# Shaping a minibinder against Ribonuclease VapC

An arginine stood out on one helix of Ribonuclease VapC from Verrucomicrobiota, a positive charge followed by acidic and then hydrophobic side chains. That helix and its neighboring loops formed the site for a 63-residue minibinder. All structures here were modeled, so every effect on binding is a prediction rather than a measurement.

Target sequence: MSKDLLLDTSVVIGHLRGSIDVLALANHQEELFLPLVALGELYKGALASNRPEHNRREIDDFLLIAGLLHPDSATADAYAYISVQLKCKGVPIPENDIWIAAVALECNMPLATRDAHFRKVDGLELIFW

Starting binder: HRTPEQERQAGLFRIEEEEALADVRAKVASRAEPGYSEPQIAYLLNAAEDRVRKRTRRAIDRL

A model of the two together, with the target as the first chain:
């Protein structure tokens, strides 16, 4: 049984720039998801860019082919656990990456990423593209 | 094999699918932005429709 796949910000950026093709890399049976915080990072990048309206439209077009996941209280529980564990180990990662990891763990979903920071989070199934 | 109630729910999911497909088609058709080629538009439309159909199939399979 193929699992649905969570995408982080780096993978979506790679897709929009043409350096990767997420549909070619993903199994035909997998559904693609984007966590809300990654969308926030993408929208922030669009607002800061030379072509804000164009870049926003490309992000919104990507949401036609990927579902959006919203955090809930179970996500917050996972976030707190990961955050404390990373602090105890002395290996912090960016806050938004903790939220992305929390979604992946809570949904039992592999995370496709280009970012090695995620190796620091115990229990994640990672796919590097 | 679905019960009559499950079959009614499957019918509701198919109606929702038709609405979602119409919405996606309208959104993609409004993409008259410079830089998008006909193959790029077709690629986006095919991928978006496949996602809608896959979501509906999975909802029905869970009945």
């Amino acid at each position: 049984m193929s699992k649905d796949l969570l995408l982080d910000t780096s993978v979506v950026i790679g897709h929009l720039r043409g350096s990767i093709d997420v549909l070619a890399l993903a199994n035909h049976q997998e559904e693609l998801f984007l966590p809300l915080v990654a969308l926030g990072e993408l929208y922030k990048g669009a607002l800061a860019s030379n072509r804000p309206e164009h870049n926003r439209r490309e992000i919104d077009d990507f949401l036609l082919i990927a579902g959006l996941l919203h955090p809930d209280s179970a996500t917050a529980d996972a976030y707190a656990y990961i955050s404390v564990q990373l602090k105890c180990k002395g290996v912090p990662i960016p806050e938004n990456d903790i939220w992305i990891a929390a979604v992946a763990l809570e949904c039992n979903m592999p995370l496709a990423t280009r970012d090695a920071h995620f190796r620091k989070v115990d229990g994640l199934e990672l796919i590097f593209w | 094999h679905r019960t009559p109630e499950q079959e009614r729910q499957a019918g509701l999911f198919r109606i929702e699918e038709e609405e979602a497909l119409a919405d996606v088609r309208a959104k993609v058709a409004s993409r008259a932005e410079p830089g998008y080629s006909e193959p790029q538009i077709a690629y986006l439309l095919n991928a978006a429709e496949d996602r809608v159909r896959k979501r509906t199939r999975r909802a029905i399979d869970r009945l």

The starting binder had no reliable placement on the target. Each candidate was built from, and compared with, the working design, meaning the best one so far.

## L44R

L44R, in the binder's second helix, scored below the starting design. Neither the leucine nor the arginine version settled into a dependable pose, so no contact could account for the difference. The starting sequence remained the working design.

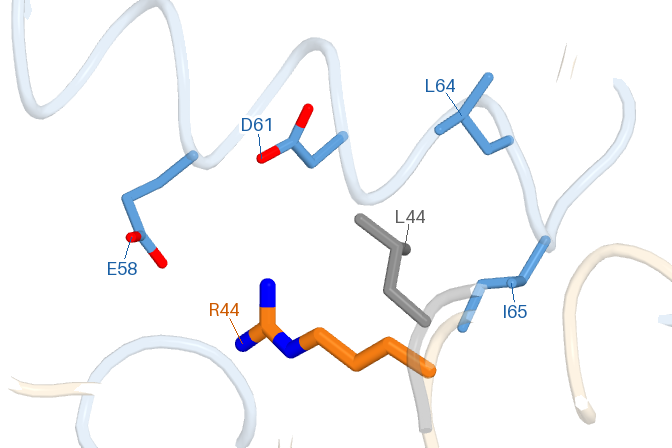
L44R near target Glu58, Asp61, Leu64 and Ile65, with the old side chain in gray, the new one in orange and target residues in blue. Dashes in these pictures mark polar contacts in a single prediction; the text goes by what most predictions agree on, which may be fewer bonds.

## P34D

P34D, at the end of the first helix, was predicted to boost binding. The binder now had a well-defined pose, with Asp34 lying against target Arg57 and forming a salt bridge to it. Complementing that charge may have anchored the complex, although removing proline could also have relaxed the backbone. The mutation was kept.

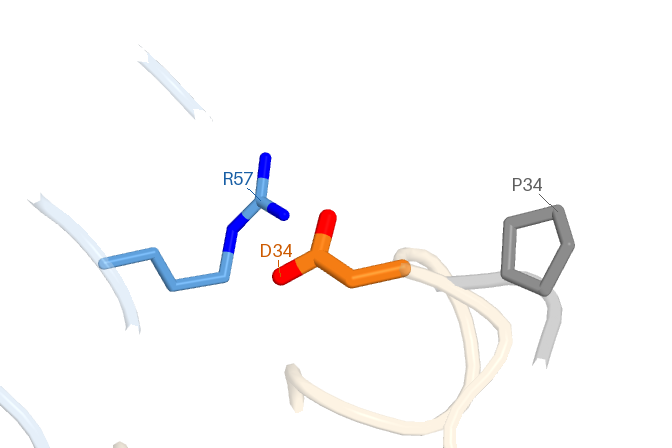
P34D beside target Arg57, with the old binder laid onto the new pose.

## R58N

The calculation favored R58N, late in the second helix, and it joined the working design. Binder Arg58 had formed a salt bridge with target Asp4, whereas Asn58 hydrogen-bonded to target Glu31. The binder's own Arg57 also lost a hydrogen bond to target Gln29. A short, neutral amide apparently suited this loop better, though the contacts alone did not show why the trade paid off.

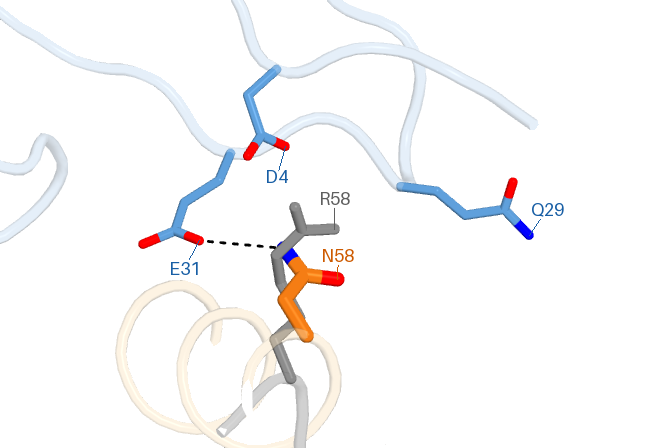
R58N with target Asp4, Gln29 and Glu31.

## A47V

A47V, midway along the second helix, scored far below the working design. Ala47 had rested against target Ile65, and with valine the pose became unreliable. The helices probably approached too closely here for a branched side chain, and valine is also a poorer helix former. Alanine stayed.

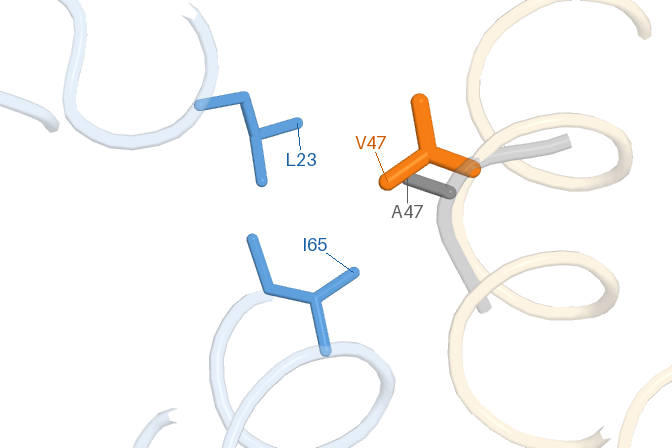
A47V near target Leu23 and Ile65.

## L44Y

L44Y was predicted to diminish binding sharply. In the second helix, Leu44 now lay against target Asp61 and Leu64, but the tyrosine version had no dependable placement. Since arginine had also fared worse, this position seemed to prefer a moderately sized aliphatic group to a longer or more polar one. Leucine was retained.

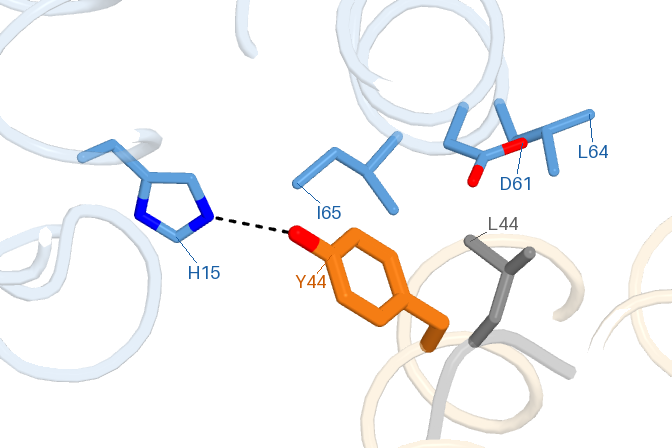
L44Y among target His15, Asp61, Leu64 and Ile65.

## R31N

The calculation strongly disfavored R31N, in the first helix. Binder Arg31 had made a salt bridge with target Asp61 while lying against target Arg57, despite their like charges. Asn31 hydrogen-bonded to both, and binder Tyr43 gained a hydrogen bond to target Asp21. The salt bridge and the long side chain's packing were presumably worth more than these neutral bonds and the relief from repulsion. Arg31 remained.

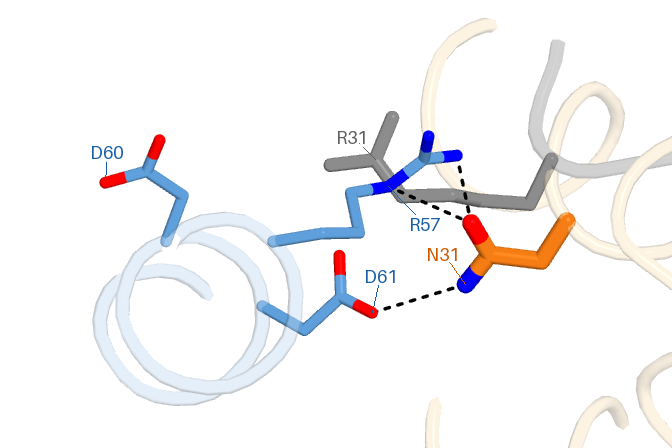
R31N with target Arg57, Asp60 and Asp61.

## R51H

R51H, in the second helix, scored above the working design and was carried forward. Arg51 had touched target Ile65 and Ala66, and His51 kept both while adding Leu64. A compact ring may have fitted the nonpolar end of the target helix better than a long, charged chain.

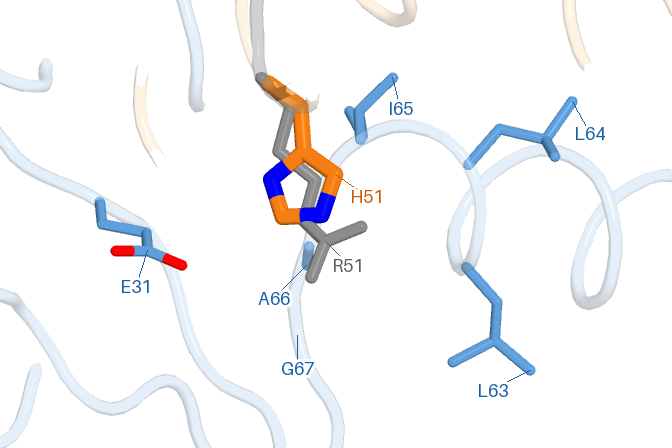
R51H near target Glu31 and the stretch from Leu63 to Gly67.

## N58I

N58I was predicted to diminish binding. Near the end of the second helix, Ile58 leaned on target Glu30 and Glu31 but could not reproduce asparagine's hydrogen bond to Glu31. Binder Lys54 moved its backbone hydrogen bond from target His28 to Asn27 and its packing from Gln29 to His28, while binder Tyr43 left target Leu23. A hydrophobic group was probably a poor partner for these carboxylates, and Asn58 stayed.

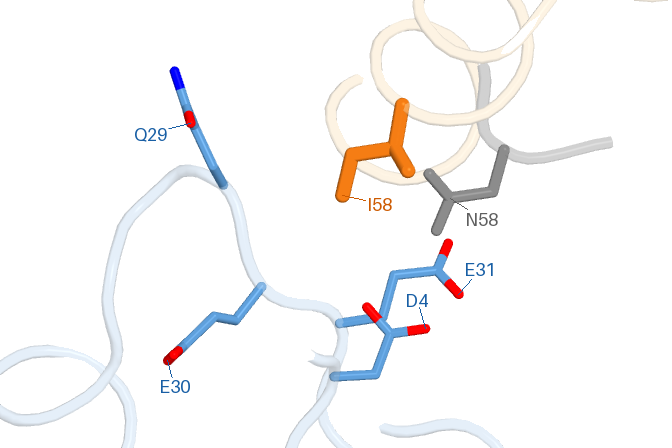
N58I with target Asp4, Gln29, Glu30 and Glu31.

## R31F

R31F scored far below the working design and was discarded. From the first helix, Arg31 had packed against target Arg57 and Asp61 and paired with the latter's charge; with phenylalanine, no trustworthy pose emerged. An aromatic ring can stack on an arginine, but it offers a carboxylate no salt bridge, which likely mattered more.

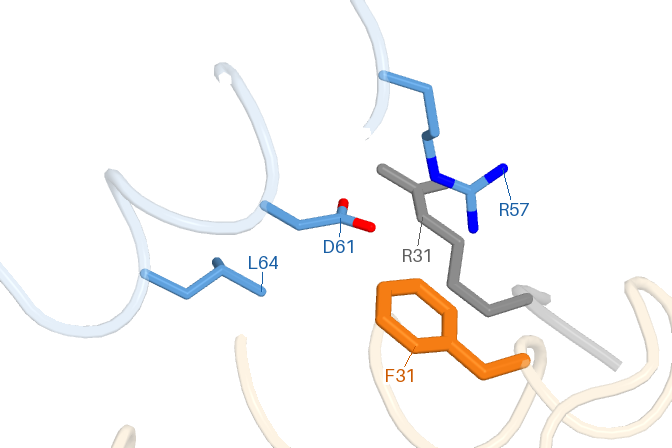
R31F near target Arg57, Asp61 and Leu64.

## R31K

R31K was disfavored by the calculation, though less severely than the other mutations at this first-helix position. Lys31 preserved the salt bridge with target Asp61 but lost the packing against Arg57 and Asp61. Together, the substitutions suggested that positive charge mattered most and that arginine's flat guanidinium group added a useful fit. The working design was unchanged.

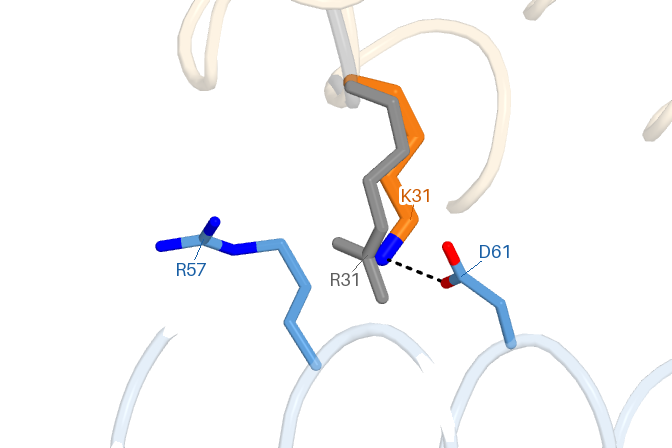
R31K with target Arg57 and Asp61.

## Y43H and H51V

Y43H and H51V, both in the second helix, together scored about level with the working design and were not adopted. Tyr43 had hydrogen-bonded to target Asp21 and touched Leu23, whereas His43 found no lasting partner. Val51 kept target Ile65 but let go of Leu64 and Ala66.

Farther along, binder Lys54 lost its hydrogen bond to the target His28 backbone and its packing on Gln29 and Glu30. Meanwhile, binder Asn58 gained a hydrogen bond to the target Gln29 backbone, and binder Arg62 a salt bridge with target Glu31. Gains may have offset losses, but the effects of the two mutations could not be separated.

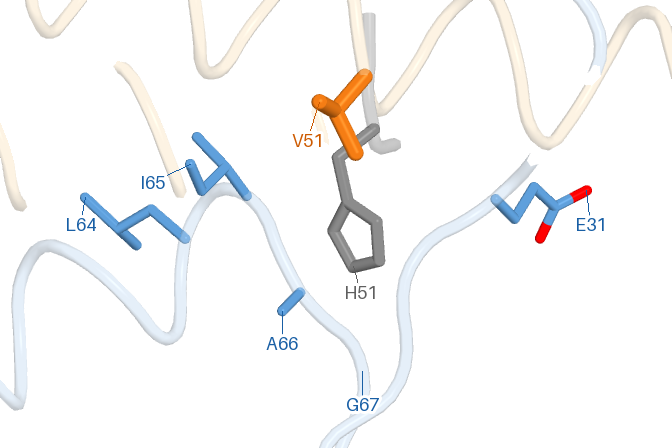
H51V near target Glu31, Leu64, Ile65, Ala66 and Gly67.

## H51M

H51M on its own was predicted to diminish binding, so histidine stayed in the second helix. Met51 reached target Ile65 and Ala66 but missed Leu64, and binder Tyr43 lost target Leu23. Binder Asn58 and Arg62 again picked up the target Gln29 backbone and Glu31, respectively. Hydrophobicity alone seemed insufficient at position 51. Losing Leu64 was not a full explanation, however, since the valine-containing candidate had lost it too and held level.

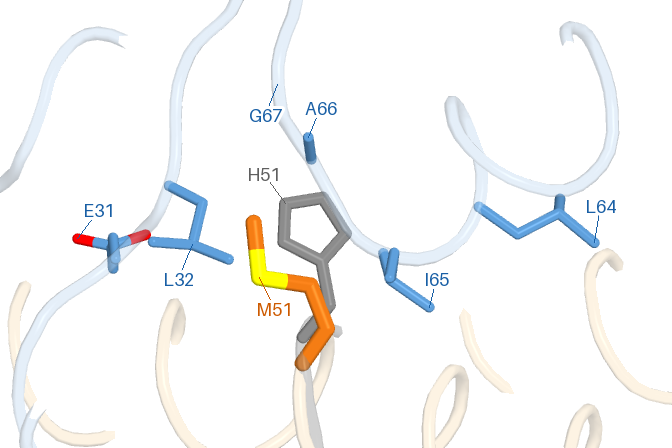
H51M with target Glu31, Leu32 and the stretch from Leu64 to Gly67.

## K27I and Q40R

The calculation favored K27I and Q40R together, and both entered the working design. In the first helix, Ile27 took over lysine's contact with target Leu64, offering a wholly nonpolar partner. Early in the second helix, Gln40 had made no persistent contact, whereas Arg40 formed a salt bridge with target Glu58. Both made chemical sense, but neither was tested alone to establish its share.

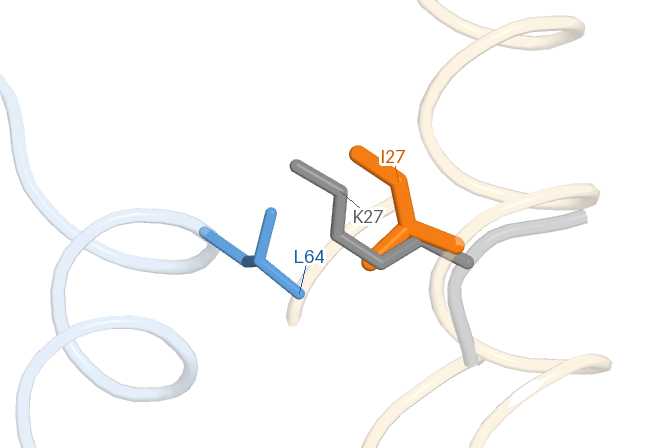
K27I against target Leu64.

## A48K

A48K, in the second helix, was predicted to diminish binding greatly and was dropped. Ala48 had sat against target Leu64, and the lysine version could not be placed with confidence. As with Ala47, the likely problem was space, here compounded by bringing a charge to a hydrophobic contact.

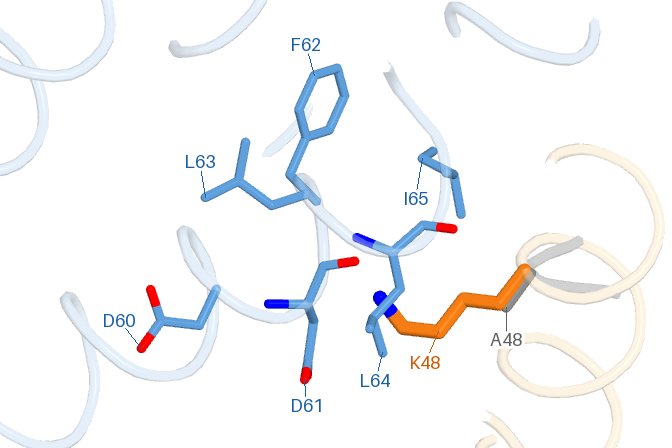
A48K laid onto the earlier design's pose, beside target Asp60 through Ile65.

## I27W and R40N

I27W and R40N together scored far below the working design, and neither was kept. Ile27 in the first helix had touched target Leu64, and Arg40 in the second had paired with target Glu58, but the candidate had no convincing pose. Tryptophan may have been too bulky, and asparagine could not supply a salt bridge. Either or both could have been responsible.

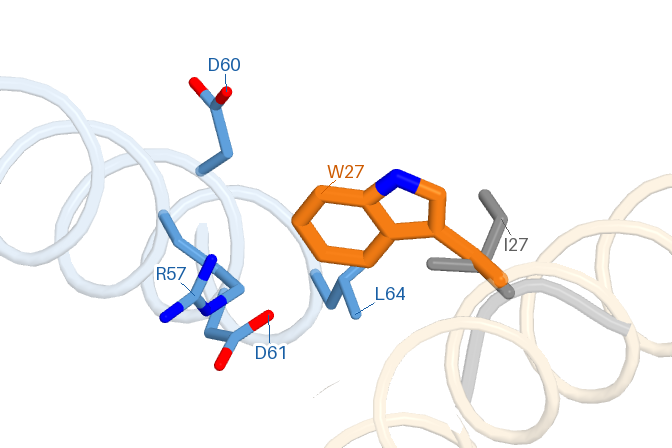
I27W laid onto the earlier design's pose, near target Arg57, Asp60, Asp61 and Leu64.

## K54R

K54R, in the second helix, left predicted binding essentially unchanged. Like lysine, Arg54 hydrogen-bonded to the backbone of target His28 and Glu30 and lay against Gln29 and Glu31. It added packing on Glu30 without evident benefit. Either long, basic side chain seemed able to serve this loop, and Lys54 was retained.

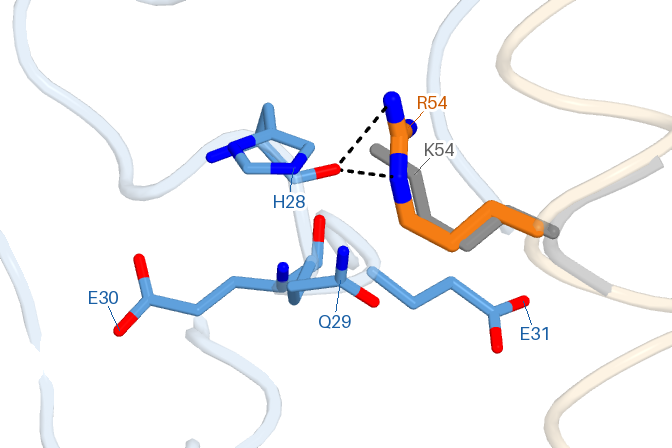
K54R along target His28, Gln29, Glu30 and Glu31.

## Y36N

Y36N, in the loop between the binder's helices, was strongly disfavored by the calculation. Tyr36 had covered target Arg57 and Asp61 and hydrogen-bonded to Asp61. Asn36 made no stable contact, and binder Asp34 also lost its packing against target Arg57. Tyrosine probably supplied both the reach and the broad surface that held this cluster together, so it stayed.

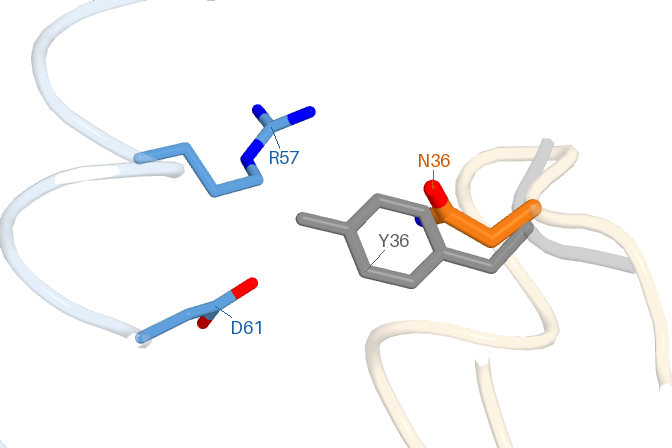
Y36N with target Arg57 and Asp61.

## H51R

H51R, restoring the original second-helix residue, scored below the working design. Arg51 again touched target Ile65 and Ala66 without reaching Leu64. The preference for histidine over arginine thus held with Ile27 and Arg40 present, consistent with the ring fitting better. His51 was kept.

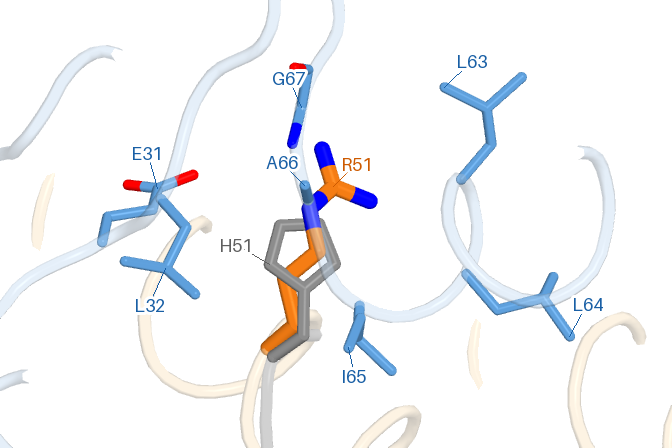
H51R near target Glu31, Leu32 and the stretch from Leu63 to Gly67.

## The resulting design

The best design carried K27I, P34D, Q40R, R51H and R58N. It scored far above the start, and its interface was modeled with confidence.

Final binder: HRTPEQERQAGLFRIEEEEALADVRAIVASRAEDGYSEPRIAYLLNAAEDHVRKRTRNAIDRL

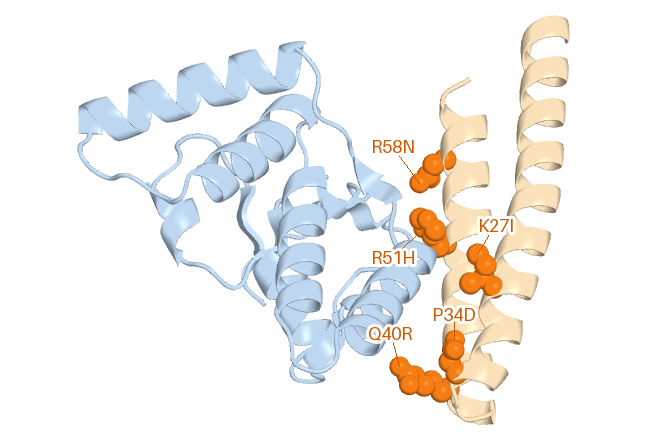
The whole final complex, with the target in pale blue, the binder in pale orange and side chains that differ from the start as orange spheres.

## What this target wants

Around target Arg57 and Asp61, the predictions favored a cluster of binder side chains: an acid at position 34, arginine at 31 and tyrosine at 36. Shortening the latter two to asparagine was very costly, as was phenylalanine at 31, and even lysine there fell short. Binder Arg40 extended the charge pairing to target Glu58, though its benefit was seen only alongside Ile27.

Along target Leu64, Ile65 and Ala66, the calculation favored a close fit, with leucine at binder position 44, alanine at 47 and 48, isoleucine at 27 and histidine at 51. Larger side chains at 44, 47 and 48 were the clearest thing to avoid, and arginine or methionine at 51 also did worse.

At the target loop from His28 to Glu31, the predictions favored hydrogen-bond donors: lysine or arginine at binder position 54, and asparagine rather than arginine or isoleucine at 58. Binder Tyr43 against target Leu23 and binder Arg62 paired with target Asp4 completed the modeled interface, but their individual worth was not established.